# A nanobody against a Pseudomonadota cytochrome c domain-containing protein

The nanobody covers a largely helical surface on its target, a cytochrome c domain-containing protein from Pseudomonadota. Methionines, valines and a proline lie there among polar and charged side chains, with loops completing the site.

Target sequence: MFLTQSFQLRSWGVFLGMWICALSQGHAADVKAGQVKAGMCATCHGANGLSTMPNAPHLAGQPAIYIEEQLKQYRSGKRSNEVMAVMAKPLTDKEIEDLAAWYASIPIEVGQPR

Starting nanobody: EVQLQASGGGLVQAGGSLRLSCAASRSLSSLIYMGWYRQAPGKQRELVASIHENGDTYYPDSVKGRFAISRDNAENTVYLQMNSLKPEDTAVYYCNTLSGDLRLFWGQGTQVTVSS

Predicted complex (target, then binder):
């Protein structure tokens, strides 16, 4: 009887954990929304994340967590760049996550170095 | 090189309206971004509205629903319509732009004073 009550308490913990996981999945990055939002970045970083601009890096295939952290740092001013600060300032956390997921999803192939 | 001329500031009573203009020396289609900022004495400059080349706009909560940014490509001018003005909106207002070659340009400020 006590063993079954302990199991039920653990089952309740699993249900609570499942609710937490569901909430986490509800905040999951949306690659399609990221692609749409990336339109604001395309002039500098390229429509596919391959930049033709000096001082605008390629974004295609960069790790999502890196892109997310850099955008947040530009927005807060912890990373300095006048242009990226202006571009990042209006971005929400959700939009940053979606942008990061979009660019990270772009496949890249490495050519032979010269 | 982009030159920006901000104008339309002035003295207005609380609850009133003003329309600021930012005239650009280049076609707006060559600009990635235009934004309006304000700076009150002793405070940091803050963004109050922006419009990107794809038409997306942004407003912070402090002005959302009261301020509206718009473009007139024929006049190379960006506007800031400010409604329901409050004394805390008193500041020098600046516009800026980002050109397609990744250069950021600022206009001169225009004073907005809202009296109660």
């Amino acid at each position: 009887m006590f063993l079954t009550q302990s199991f039920q308490l653990r089952s309740w913990g699993v249900f609570l954990g499942m609710w937490i996981c569901a909430l986490s999945q509800g905040h999951a990055a949306d690659v399609k929304a990221g692609q749409v939002k990336a339109g604001m970045c395309a002039t500098c970083h390229g429509a596919n994340g391959l930049s033709t601009m000096p001082n605008a890096p390629h974004l295609a295939g960069q790790p999502a967590i890196y892109i997310e952290e850099q955008l947040k740092q530009y927005r807060s001013g912890k990373r300095s760049n006048e242009v990226m600060a202006v571009m990042a300032k209006p971005l929400t956390d959700k939009e940053i996550e979606d942008l990061a997921a979009w660019y990270a999803s772009i496949p890249i192939e490495v050519g032979q170095p010269r | 090189e982009v030159q920006l001329q901000a104008s339309g500031g002035g003295l207005v009573q609380a609850g009133g309206s003003l329309r600021l203009s930012c005239a650009a020396s280049r076609s707006l289609s060559s600009l990635i971004y235009m934004g309006w900022y304000r700076q009150a004495p002793g405070k940091q400059r803050e963004l109050v509205a922006s419009i990107h080349e794809n038409g997306d706009t942004y407003y912070p909560d402090s002005v959302k629903g009261r301020f509206a940014i718009s473009r007139d490509n024929a006049e190379n001018t960006v506007y800031l319509q400010m409604n329901s003005l409050k004394p805390e909106d008193t500041a020098v207002y600046y516009c800026n732009t980002l050109s397609g070659d990744l250069r950021l340009f600022w206009g001169q400020g225009t004073q907005v004073t809202v009296s109660s």

All structures and binding outcomes here are computed, not measured. Numbering is sequential along each chain and follows no antibody scheme. Each step mutates the template, meaning the best design so far.

## CDR2 and CDR3 at the target surface

Step 1 makes H52L and E53I in CDR2, and predicted affinity comes out behind the template's. Originally H52 rests against target M40 and E53 hydrogen-bonds to target T43. An isoleucine side chain cannot make that bond, which may contribute, but the variant cannot be placed reliably, so its contacts are unknown.

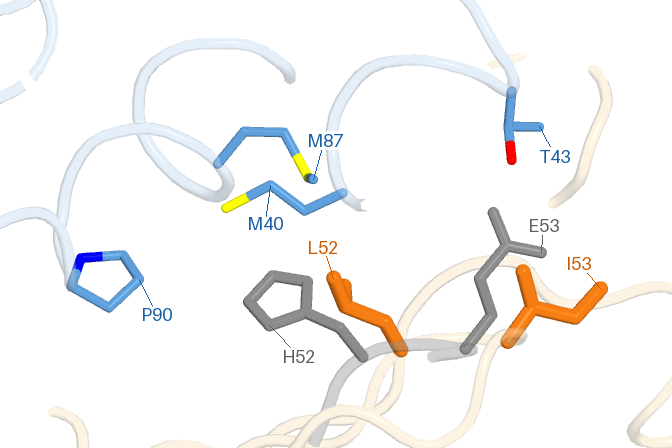
H52L and E53I near target M40 and T43, with old side chains gray, new ones orange and target residues blue. Throughout, dashed lines are the polar contacts of just the one model drawn; the text follows the consensus of the predictions, so the two can differ.

Step 2 is L102M in CDR3, and the verdict is a predicted gain. Leucine contacts target C44 and M53; methionine keeps both and adds N55 and A56. Its longer, unbranched side chain probably follows this target loop more closely. L102M enters the template.

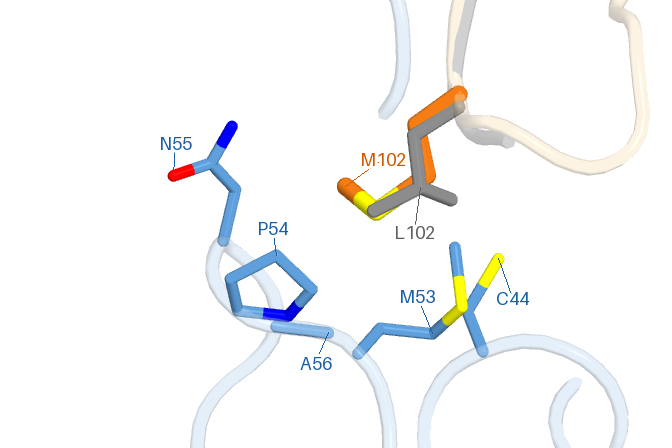
L102M beside target C44, M53, N55 and A56.

## Positions 33, 54 and 58

With N54L and Y58V in CDR2, step 3, binding is likely to be poorer. N54 has no consistent partner, whereas leucine reaches target G39. Valine still meets target P90, but presumably covers less of the proline ring than tyrosine does. The two effects cannot be separated.

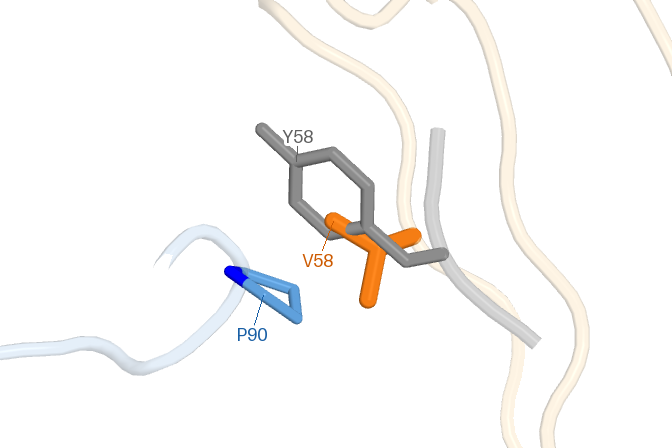
Y58V next to target P90.

Step 4 pairs Y33S in CDR1 with N54F, and predicted affinity is flat. Serine only grazes target V86, where tyrosine made proper contact. Meanwhile F54 reaches target G39, and the nanobody's I32 and H52 pick up target M87. Gains and losses may cancel, and the template stays.

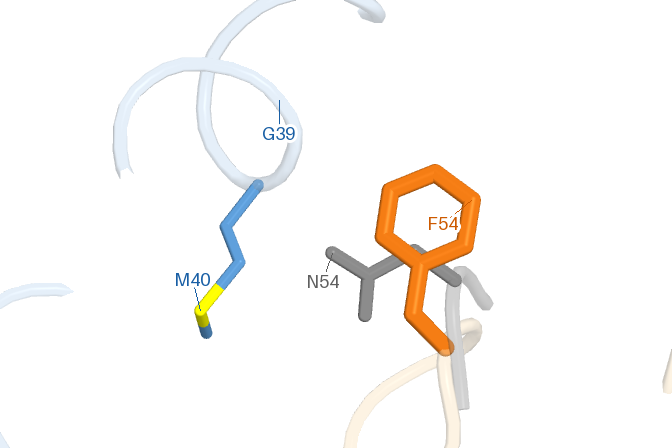
N54F beside target G39 and M40.

In step 5, the Y33F and Y58K variant comes out about even in modelled affinity. F33 adds target M87 to V86, and framework L47 gains target P90. K58 keeps P90 and forms a salt bridge with target E95, but also approaches target K37, where repulsion may offset the benefits. Neither mutation is kept.

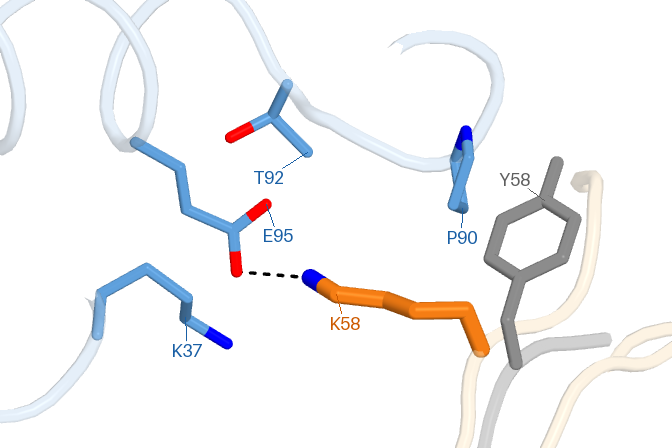
Y58K among target K37, P90 and E95.

Step 6 combines Y33F with N54I, for a computed gain. F33 again spans target V86 and M87, a nonpolar pair suited to a ring without a hydroxyl, and L47 again meets target P90. I54 lies against target G39 and M40, where asparagine had no stable contact. Broader hydrophobic burial is a plausible cause, though neither mutation is tested alone. Both join the template.

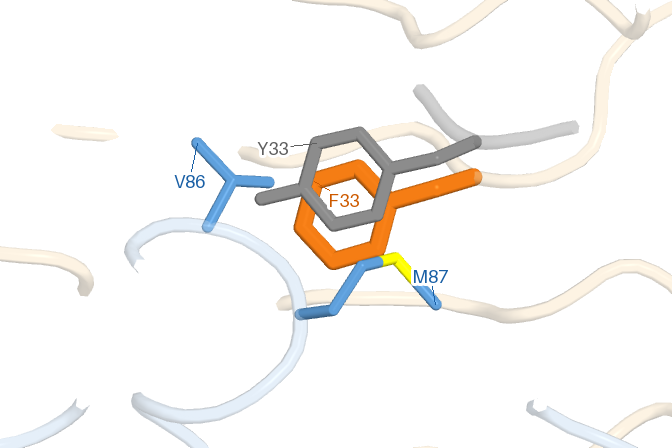
Y33F against target V86 and M87.

## Around the target's K37, M40 and M53

If D56Y and M102G are made, as in step 7, binding is expected to be far poorer. In the template, D56 of CDR2 forms a salt bridge with target K37, and M102 covers target C44, M53, N55 and A56. No reliable pose emerges, but tyrosine lacks the charge and glycine the side chain, so either loss could matter.

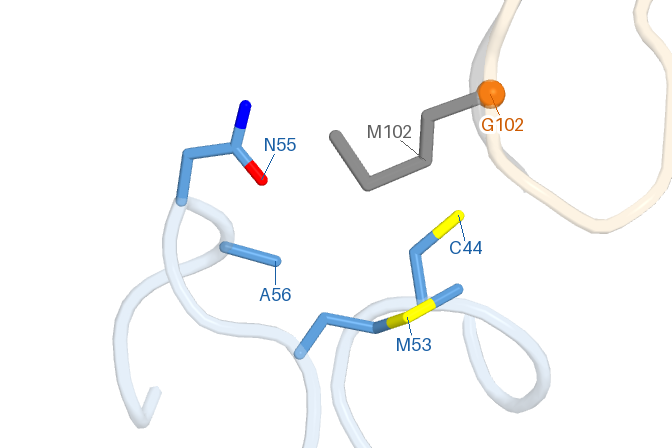
M102G laid onto the template's pose, near target C44, M53, N55 and A56.

Step 8 tries H52F alone, and predicted affinity is down. Phenylalanine keeps target M40 and adds M87 and P90, while the nanobody's I32 also gains M87. However, E53 loses its hydrogen bond to target T43, and L47 leaves P90. The larger ring seems to win its contacts at its neighbours' expense.

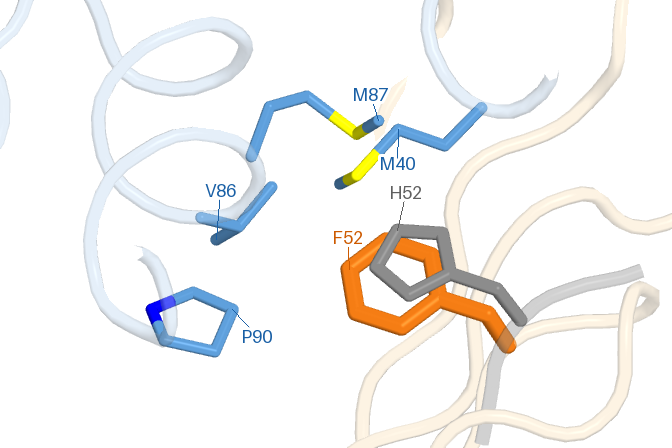
H52F among target M40, M87 and P90.

## CDR1 at the target's T43

Step 9 makes I32T, whose computed affinity falls behind the template's. Both residues touch target T43, so the contacts do not explain the difference. Threonine is smaller and more polar, and may simply bury less favorably.

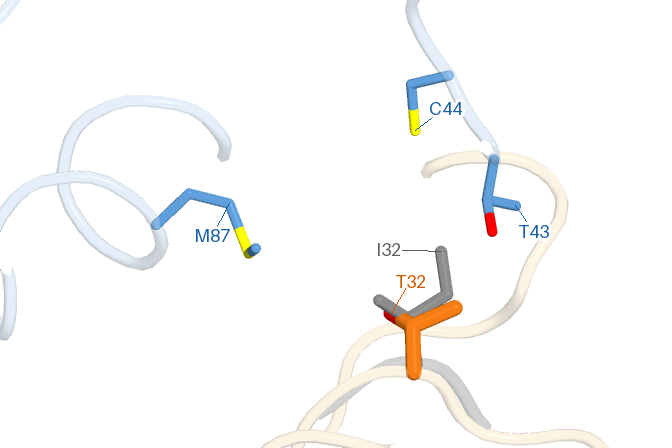
I32T near target T43, C44 and M87.

Step 10 is I32G with Y58L, and the verdict is a large predicted loss. The template sets I32 against target T43 and Y58 against target P90, while the variant has no trustworthy placement. Removing one side chain and an aromatic ring plausibly weakens two supports at once.

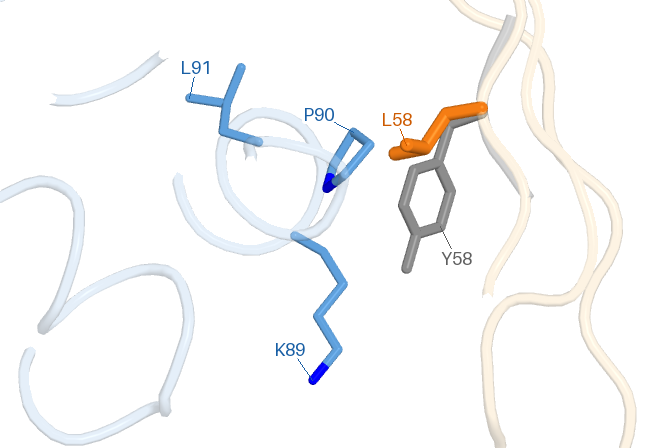
Y58L laid onto the template's pose, beside target K89, P90 and L91.

With I32P and the CDR3 mutation L104H, step 11, binding is likely to be much poorer. P32 still touches target T43. L104 covers target E82, V83 and V86, whereas histidine keeps only E82, hydrogen-bonding to its backbone. M102 picks up target V83, and L47 loses target K89. Reduced cover of the valines may be responsible, as may proline's constraint on CDR1.

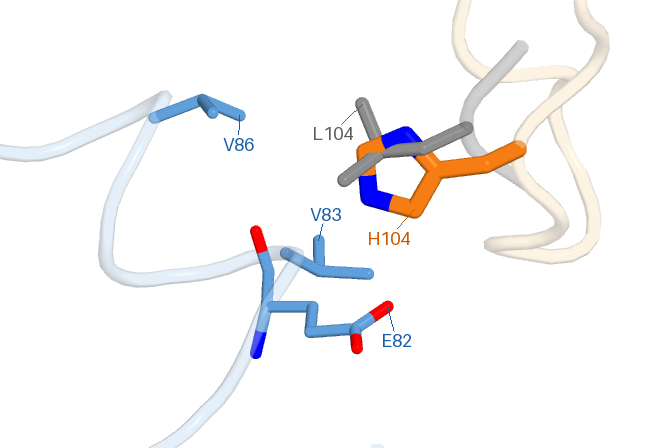
L104H beside target E82, V83 and V86.

## CDR2 and the base of CDR3

Step 12 makes S50T and I54F, and predicted affinity is sharply down. S50 brushes target P90, while threonine finds no lasting partner. F54 only skims target G39, giving up isoleucine's hold on G39 and M40, and D56 loses its salt bridge to target K37. Either mutation might unsettle the seating of CDR2.

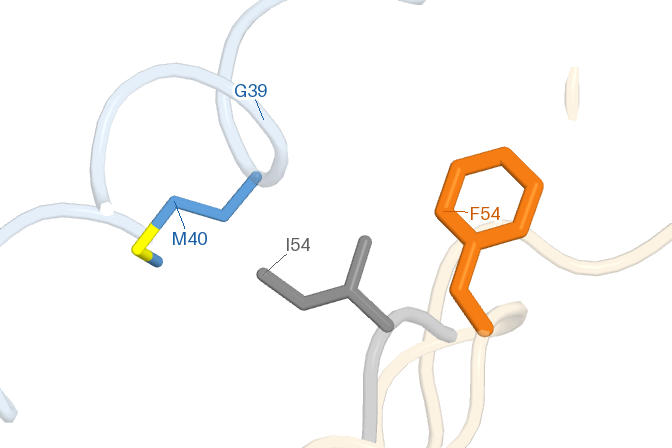
I54F near target G39 and M40.

In step 13, the H52M and I54D variant comes out far behind in modelled affinity. M52 retains target M40 and adds M87, but D54 loses steady contact with target G39 and M40. Aspartate is costly to bury against nonpolar surface, a likely factor, although methionine may share the blame.

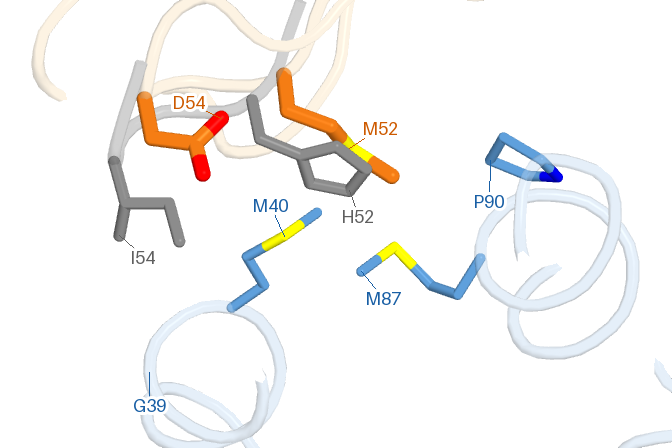
H52M and I54D with target G39, M40, M87 and P90.

Step 14 brings H52S together with N96R in CDR3, for a predicted gain. N96 scarcely reaches target V86, whereas the longer, positive arginine forms a salt bridge with target E82. Serine largely withdraws from target M40, and I54 gains target K37; L47 loses target P90 and M102 loses target A56. The new charge pair may outweigh these losses, and serine may give CDR2 room, but their shares are unknown. Both enter the template.

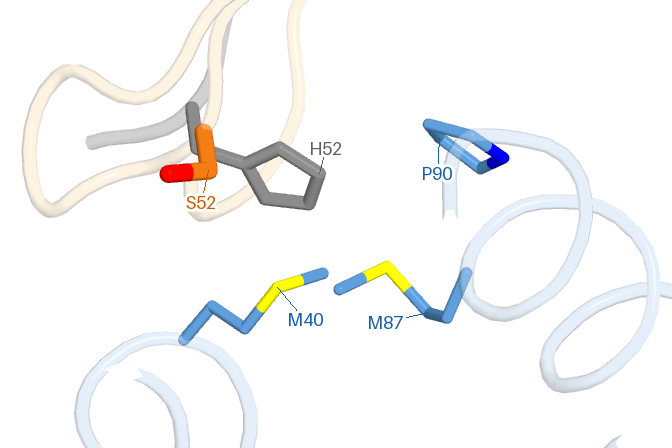
H52S near target M40, M87 and P90.

## The target's surface from V83 to P90

If F33L and Y58N are made, in step 15, binding is expected to be far poorer. Leucine keeps target V86 and M87, asparagine keeps target P90 and adds a hydrogen bond to its backbone, and I32 gains M87. These contacts do not account for the drop; perhaps the smaller side chains bury less surface than the two rings.

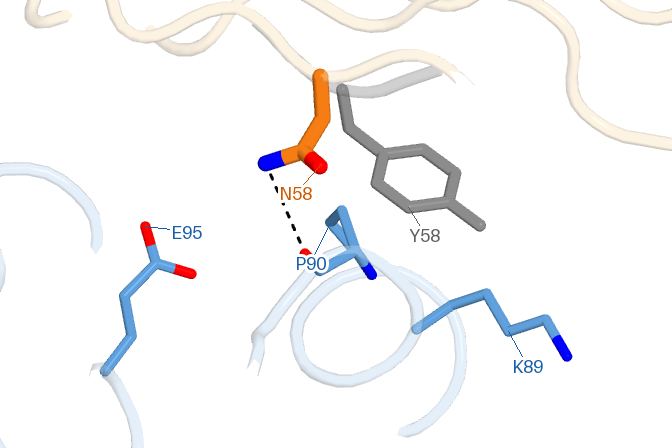
Y58N among target K89, P90 and E95.

Step 16 makes Y58P and L98K, and computed affinity is steeply down. In the template, Y58 rests on target P90 and L98 of CDR3 on target V83 and M87. The variant cannot be positioned with confidence. Proline could distort the nanobody's backbone, and lysine would bring a charge onto hydrophobic surface.

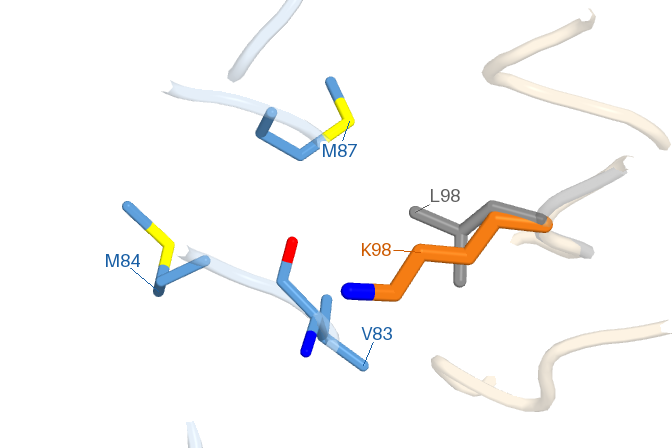
L98K laid onto the template's pose, near target V83, M84 and M87.

## The whole interface

The best design is that of step 14, carrying Y33F, H52S, N54I, N96R and L102M. It is predicted to bind far better than the starting nanobody, and its interface is modelled with confidence.

Final nanobody: EVQLQASGGGLVQAGGSLRLSCAASRSLSSLIFMGWYRQAPGKQRELVASISEIGDTYYPDSVKGRFAISRDNAENTVYLQMNSLKPEDTAVYYCRTLSGDMRLFWGQGTQVTVSS

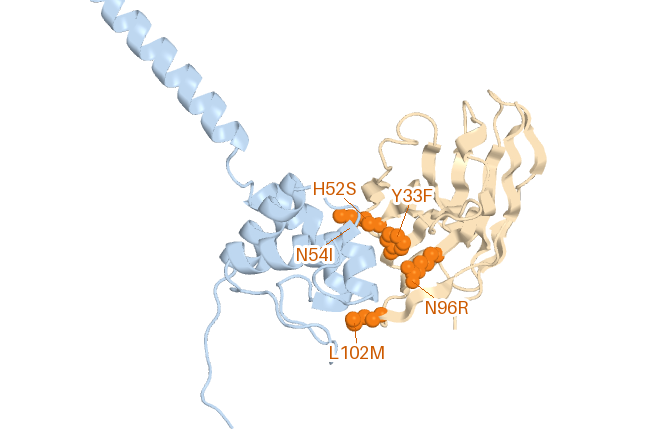
The final complex, with the target pale blue, the nanobody pale orange and side chains that differ from the start as orange spheres.

The predictions favor broad hydrophobic cover. The nanobody's F33, L98 and L104 share target V83, V86 and M87, while I32 meets T43, I54 lies across K37, G39 and M40, and Y58 rests on P90. Single mutations support methionine over leucine at 102, facing target C44 and the M53 loop, and isoleucine over threonine at 32. Preferences drawn from paired mutations are less certain.

Three polar links accompany this packing: E53 to target T43, D56 to target K37, and R96 to target E82. Position 52 accommodates a small serine, at least alongside R96.

The predictions argue against large hydrophobic residues at 52, charge at 54 or 98, and glycine or proline in place of packing side chains. No variant that replaces Y58 improves on its template. Above all, they favor side chains that fit while preserving the neighbouring hydrogen bond and salt bridges, since touching more target residues does not by itself raise predicted affinity.